# Shaping a minibinder against a DUF1273 protein

A phenylalanine projects from a helix of the target, a DUF1273 domain-containing protein from Eubacteriales, at a site that also includes a glycine-rich loop and a strand edge. All structures and binding outcomes here come from computation, not experiment.

Target sequence: MTERTCCVTGHREIPADKWEETRRALALEIDRAIEDGYVCFLSGFAEGADMLFASLVLERAKTNPEIRLEAAIPFRGRIQTLQRKPETTDLLNGCAEVHVLSKRYSPGVYSHRNRFMIGRSQRVLAIYDGRQSGGTFSTIQMALKFGRELRIIATGDLDALPQPSPSARRN

Starting binder, 77 residues: DDDDDDDDDDDDDDDEEFAAFFGFAPSNYSPSVIEELEELFSPNFTIVGEDPEIVRAIRAIIIFMRLWWLMRRLRRQ

Here is the predicted structure of the unmutated complex.
Amino acid sequence: MTERTCCVTGHREIPADKWEETRRALALEIDRAIEDGYVCFLSGFAEGADMLFASLVLERAKTNPEIRLEAAIPFRGRIQTLQRKPETTDLLNGCAEVHVLSKRYSPGVYSHRNRFMIGRSQRVLAIYDGRQSGGTFSTIQMALKFGRELRIIATGDLDALPQPSPSARRN
Amino acid sequence: DDDDDDDDDDDDDDDEEFAAFFGFAPSNYSPSVIEELEELFSPNFTIVGEDPEIVRAIRAIIIFMRLWWLMRRLRRQ
């Protein structure tokens, strides 16, 4: 049987005025997943949401040996980039497993990494501001298509969302 | 998009087609239409957040993703 796996998707930047609210909400969702029997927590190790998720999971793993952090890395060169910073090196070292999905960069390796994560996961936590493009948006679409349980932490600003077009409005 | 060359995976094409057709602005659609669609689909997702306007906007985006996906499935029969 597949191990119960919860993964994360989200933006590389979390606005400073939303940081604490987002951290608190993400921590609550990780704790909810643990209470629901999730043991594997999968991060793509991108900046922002992925790193925050990784750090919160490792904090829990210190006192609960059933909890594991795993990494899904799109290509080998990304490991070396992550190891240039002590904080991301420490997070990588805390992973029970590091999945390196390609030997080198090519177009599509990030999309492939996202499909790997969705394919292994039963729950997806998304930190999402409503933008209708980019990797987080695409990963949310994948989670819906594959029937994964999707829990969205809403962030963002109404001013950043697409504005209405007069010609598109119908009643 | 040039980022992905998977041979047999229509999912990437669907995502690009959705983005191209859907210049969704959350205020373009009546809240009551969104509520009716949500009841019809009974979607399996949860949105949490402290700003109800952002939550409502994101819910509308997700509901229209589901509608678009359903329409794509019907056309593929």
């Amino acid at each position: 049987m597949t191990e119960r796996t919860c993964c994360v998707t989200g933006h590389r930047e979390i606005p400073a005025d939303k940081w604490e609210e987002t951290r608190r909400a993400l921590a609550l969702e990780i704790d909810r997943a643990i209470e629901d029997g999730y043991v594997c927590f999968l991060s793509g190790f991108a900046e922002g949401a992925d790193m925050l998720f990784a750090s919160l999971v490792l904090e829990r793993a210190k006192t609960n040996p059933e909890i594991r952090l795993e990494a899904a890395i799109p290509f080998r060169g990304r490991i070396q980039t992550l190891q240039r910073k002590p904080e991301t090196t420490d997070l990588l070292n805390g992973c029970a497993e590091v999945h390196v999905l390609s030997k080198r960069y090519s177009p599509g390796v990030y999309s492939h990494r996202n499909r790997f994560m969705i394919g292994r996961s039963q729950r997806v936590l998304a930190i999402y501001d409503g933008r209708q493009s980019g990797g987080t948006f695409s990963t949310i679409q994948m989670a819906l298509k594959f029937g994964r349980e999707l829990r969205i932490i809403a962030t963002g600003d109404l001013d950043a969302l697409p504005q209405p077009s007069p010609s598109a409005r119908r009643n | 998009d040039d980022d992905d060359d998977d041979d047999d995976d229509d999912d990437d094409d669907d995502d690009e087609e959705f983005a191209a057709f859907f210049g969704f602005a959350p205020s373009n659609y009546s809240p009551s239409v969104i509520e009716e669609l949500e009841e019809l689909f009974s979607p399996n997702f949860t949105i949490v957040g402290e700003d109800p306007e952002i939550v409502r906007a994101i819910r509308a985006i997700i509901i229209f993703m589901r509608l678009w996906w359903l329409m794509r499935r019907l056309r593929r029969q």

That phenylalanine, target F137, initially meets binder F18 in helix 1 and M65 in helix 3. Both helices also reach target Q132, while the binder's strand pairs with target L150, I152 and A154. Each variant mutates the binder and is compared with the baseline, the best design so far.

## Variant 1

Problem: What does A19R+P26A+I54M do?

Solution: Predicted affinity is higher, and this becomes the baseline. In helix 1, R19 hydrogen-bonds to the backbone of target Q132, while A26 remains peripheral. In helix 3, flexible M54 trades target D157 for D129 and L161. Either longer side chain could help, but the pose also shifts and neither is tested alone.

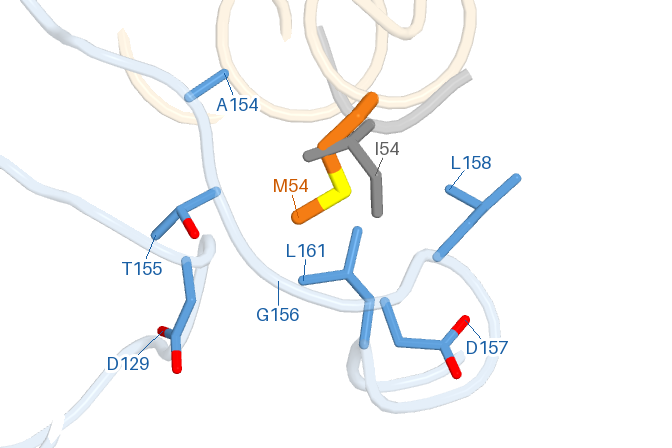
I54M, with the old side chain gray, the new one orange, and target residues including D129, L158 and L161 blue. Dashes in these pictures mark polar contacts in a single prediction; the text follows the consensus of the predictions, so the two can differ.

## Variant 2

Problem: How does D9K+A26V+R66E fare?

Solution: Predicted affinity is about the same, so the baseline stays. V26 rests against target P164, while K9 brings a positive charge near target R12, possibly offsetting effects. Binder position 66 touches target L144 with either charge.

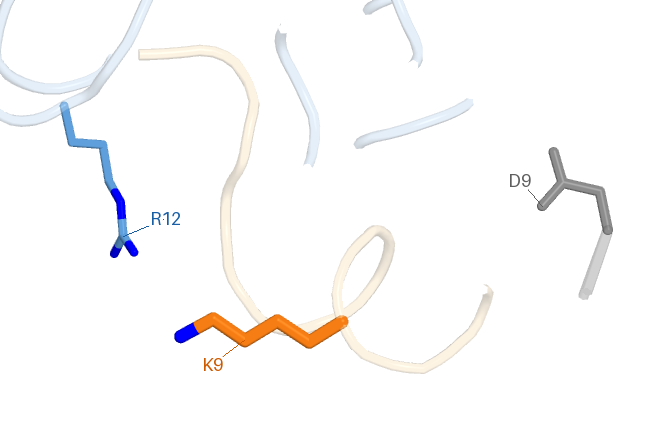
D9K beside target R12, with the old binder overlaid on the new pose.

## Variant 3

Problem: What follows from D9E+D15E+F18L?

Solution: The variant is a poorer predicted binder. In helix 1, E15 loosens contact with target F137 and loses the hydrogen bond to Q141. Binder L18 keeps target F137 but exchanges Q132 for Q141 as the pose moves. With E9 still unengaged, the helix mutations are the likelier cause.

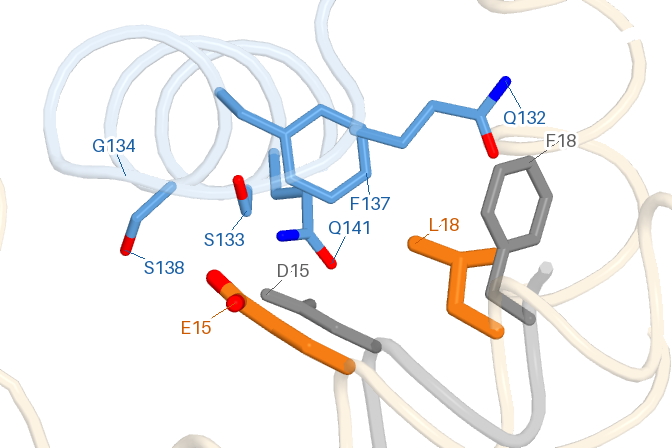
D15E+F18L near target Q132, F137 and Q141.

## Variant 4

Problem: How does R19K+S27N+F45I+I58S compare?

Solution: It is disfavored by the calculation. Small, polar S58 largely vacates the patch that isoleucine covers on target Y128, I152 and A154. Binder K19 loses the hydrogen bond to target Q132, and I45 moves from target L150 to L144. These changes apparently outweigh N27's new bond to the backbone of target S165.

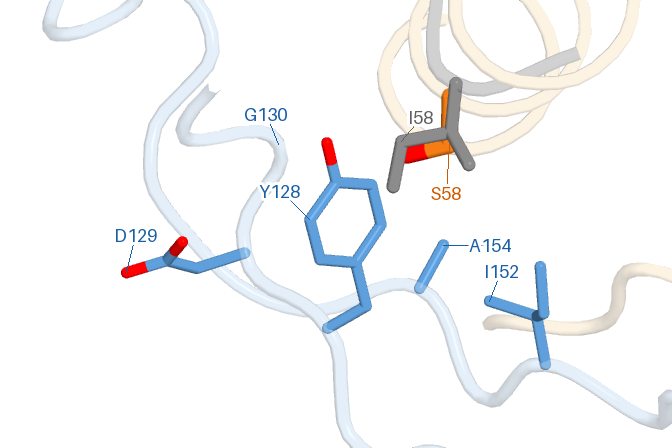
I58S facing target Y128, I152 and A154.

## Variant 5

Problem: What does M65L do alone?

Solution: It gives a better predicted binder and is carried forward. Like methionine, leucine lies against target F137 and Q141, and binder R66 loses target L144, so the contacts do not explain the gain. Leucine's lower flexibility may make it less costly to hold in place.

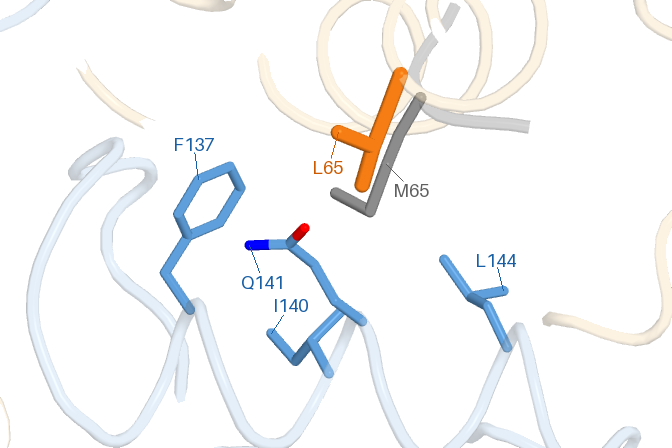
M65L beside target F137, Q141 and L144.

## Variant 6

Problem: What comes of F22M+F45R+I61L+L65V?

Solution: Predicted affinity is much lower. In helix 3, L61 trades target G130 for F137, and V65 trades target Q141 for L144. Binder M22 only grazes target Q132, which also loses its contact with binder F18 and its hydrogen bond from R19. Since R45 still reaches target L150, disturbed helix packing seems the likelier explanation.

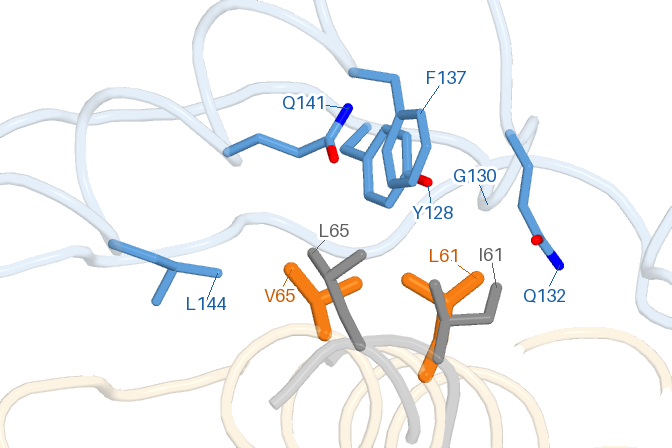
I61L+L65V among target G130, Q132, F137 and L144.

## Variant 7

Problem: Where does D2I+D15I+F22R+P31H lead?

Solution: The result is a far poorer predicted binder. I2 removes a salt bridge between the acidic tail and target R78, and helix 3 loses contacts made by E53 and W69. I15 retains target F137, R22 hydrogen-bonds to target Q132, and H31 skims target A168. Lost negative charge may matter, but no mutation is isolated.

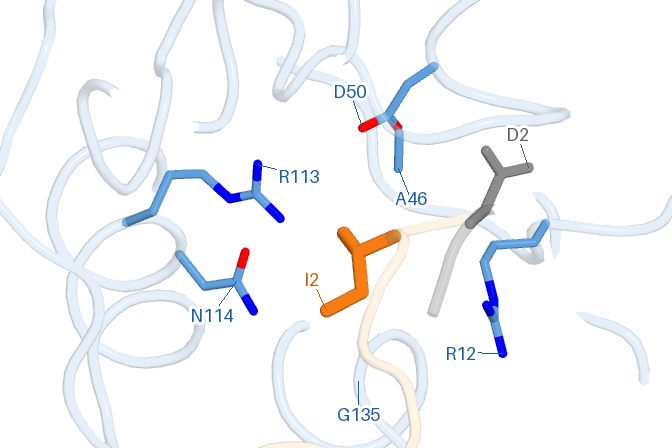
D2I with target R12, R113 and N114, the old binder overlaid on the new pose.

## Variant 8

Problem: Does V48I change anything?

Solution: Predicted affinity is essentially unchanged, and the mutation is not kept. The larger strand residue additionally reaches target E29 and R151, while binder M54 loses target G156. Pairing with target I152 and A154 persists, as it uses backbone atoms and both side chains suit a strand.

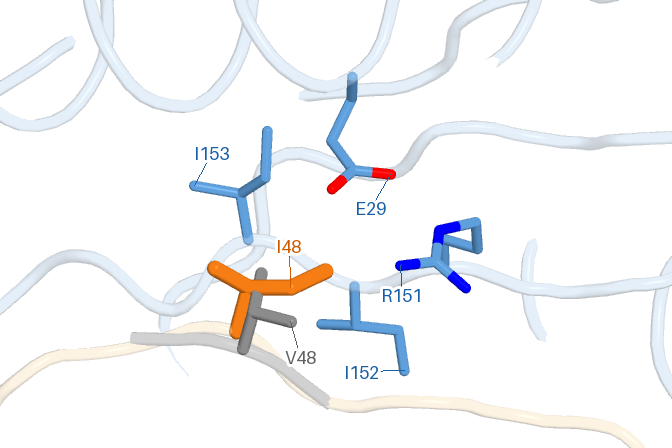
V48I alongside target E29, R151, I152 and I153.

## Variant 9

Problem: What is the effect of D8T?

Solution: The calculation disfavors it. In the tail, D8 brushes target R12, S111 and G135, whereas threonine finds no lasting partner. Such faint contacts explain little, though attraction to the arginine may be lost.

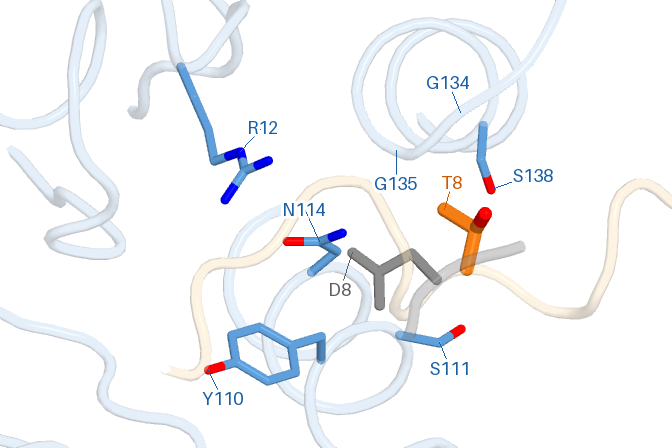
D8T near target R12, S111 and G135.

## Variant 10

Problem: How does V48I+A57F+I61T+R66K turn out?

Solution: It is favored by the calculation, and all four mutations enter the baseline. In helix 3, F57 spans target G130, L158, L161 and P164, a largely nonpolar surface that alanine hardly reaches. T61 hydrogen-bonds to target Q132, and K66 grazes target L144. The pose shifts, and binder E50 loses its salt bridge to target R24. I48 again reaches target E29 and R151 but is neutral alone, suggesting F57 or T61 as the main contributor.

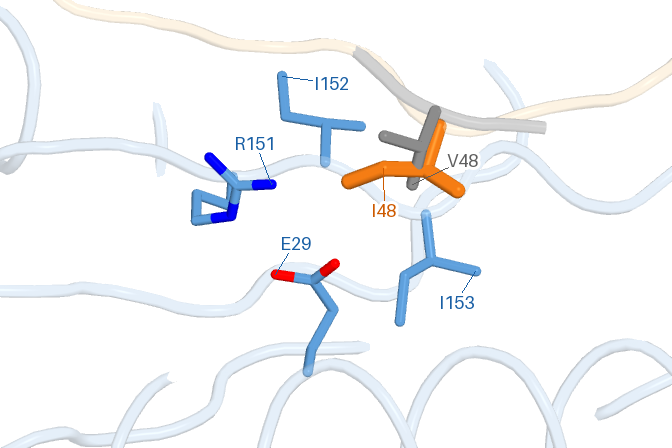
V48I with target E29, R151, I152 and I153.

## Variant 11

Problem: What happens with R19F+A26Y+I47M?

Solution: Predicted affinity is lower. F19 spreads onto target P162, Q163 and P164, but its ring cannot replace arginine's hydrogen bond to target Q132. In the altered pose, Y26 loses alanine's backbone bond to target S167 and contact with A168. Extra packing, including M47 against target I152, seems not to repay those bonds.

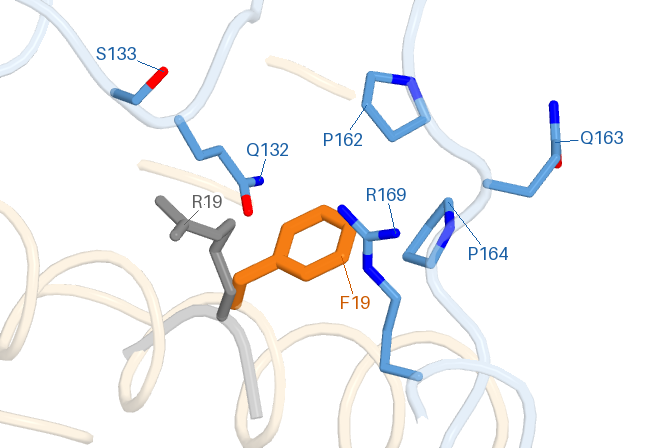
R19F near target Q132, P162, Q163 and P164.

## Variant 12

Problem: What does D6L do in the tail?

Solution: The calculation has no clear preference, so the baseline stands. Aspartate only skims target G135, while leucine settles against target Y110. The pose moves and binder F57 loses target P164, perhaps cancelling any benefit.

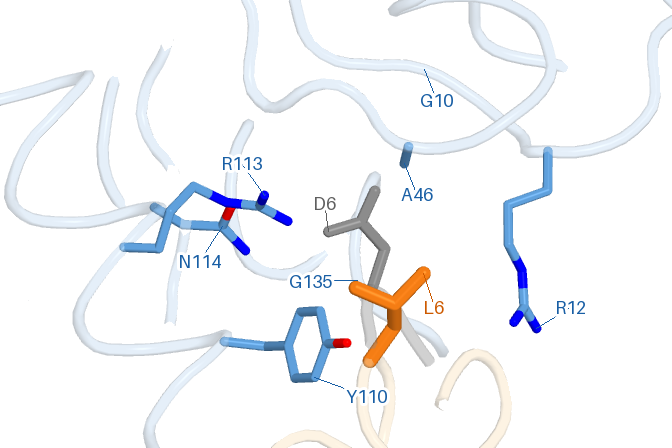
D6L near target R12, Y110 and G135.

## Variant 13

Problem: How does D15N+F18A+F45Y+E53F perform?

Solution: It is strongly disfavored by the calculation. N15 leaves target F137, and A18 loses both target F137 and Q132. The binder repositions, with W69 leaving target Q141 and L144. Y45 and F53 change their contacts little, which points toward the loss of helix 1 packing.

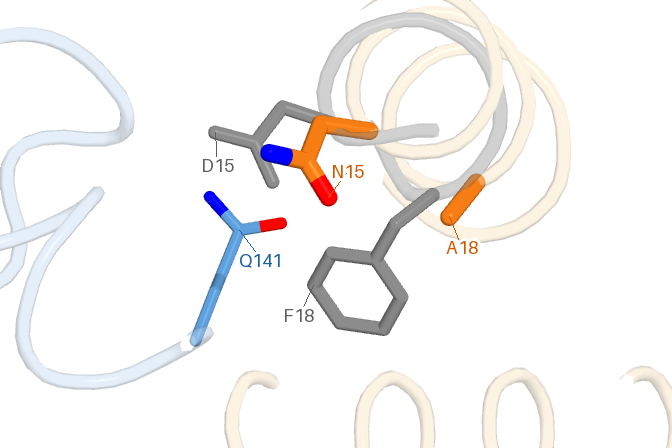
D15N+F18A with target Q141, the old binder overlaid on the new pose.

## Variant 14

Problem: What results from D15E+F18G+F45L+I47V?

Solution: This is a much poorer predicted binder. Positions 15 and 18 again release target F137, the pose changes, and T61 loses its hydrogen bond to target Q132. On the strand, L45 keeps target L150 and V47 stays marginal. Glycine removes the ring and tends to destabilize helices, making F18G a plausible cause.

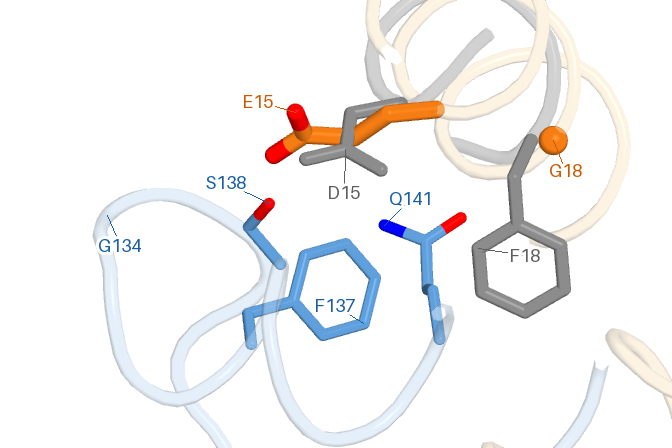
D15E+F18G near target F137, S138 and Q141, the old binder overlaid on the new pose.

## Variant 15

Problem: What does D1V+E50N+E53Q bring?

Solution: Predicted affinity stays about level, and nothing is adopted. N50 removes a negative charge near target E21, V1 remains unengaged, and Q53 still only brushes target L158. Binder F57 loses target P164, so any relief of repulsion may be small or offset.

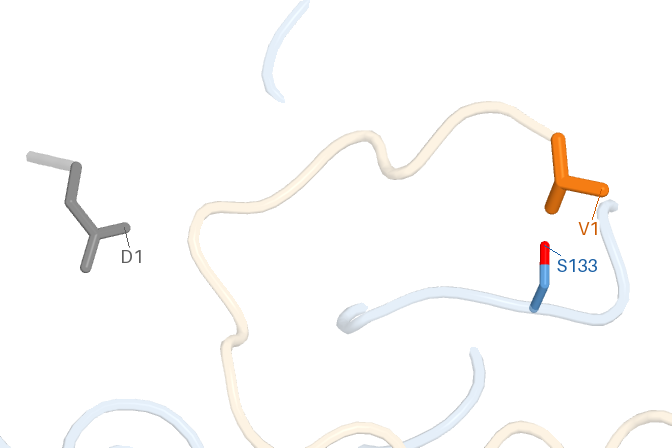
D1V with target S133, the old binder overlaid on the new pose.

## Variant 16

Problem: How does D4E+D6S+F57W compare?

Solution: It is a comparable predicted binder, and the baseline remains. W57 keeps phenylalanine's contacts and adds a hydrogen bond to the backbone of target G130. In the tail, E4 reaches target R12 and S6 has no stable partner. Either ring appears to fit at position 57.

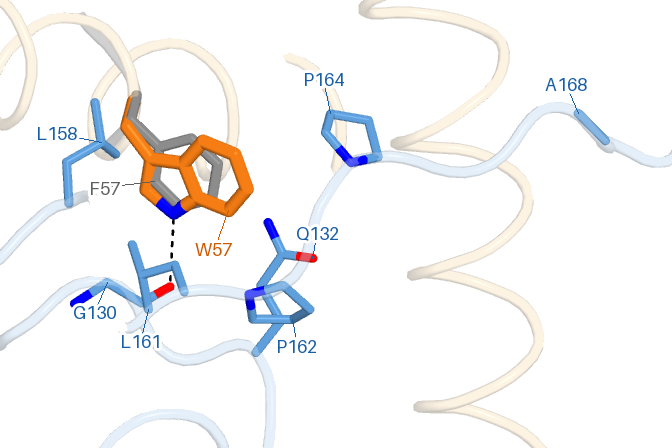
F57W among target G130, L158, L161 and P164.

## What does this target want?

The best design is variant 10, a far better predicted binder than the start, carrying A19R+P26A+V48I+I54M+A57F+I61T+M65L+R66K.

Final sequence: DDDDDDDDDDDDDDDEEFRAFFGFAASNYSPSVIEELEELFSPNFTIIGEDPEMVRFIRATIIFLKLWWLMRRLRRQ

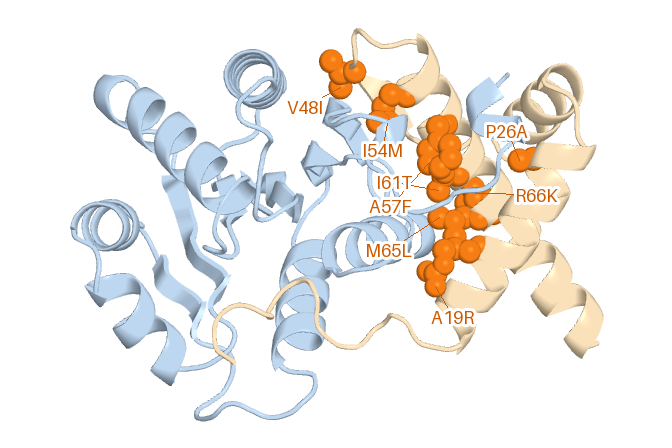
The final complex, with the target pale blue, the binder pale orange, and side chains that differ from the start as orange spheres.

The predictions favor backbone pairing of binder N44, T46 and I48 with the target's edge at L150, I152 and A154, with valine also acceptable at 48. Beside it, helix 3 supplies nonpolar side chains: M54 and an aromatic residue at 57 toward target L158, I58 and I62 over target I152, and L65 and W69 toward target Q141. Only leucine at 65 shows its benefit in isolation.

In helix 1, they favor D15 and an aromatic F18 against target F137. Around target Q132, they favor binder F22 together with hydrogen-bonding R19 and T61.

Mostly on the evidence of combined mutations, they argue against shrinking binder position 18, placing a small polar residue at 58, or replacing R19 or F22. The tail tolerates several substitutions, but variants lacking aspartate at 2 or 8 have lower predicted affinity.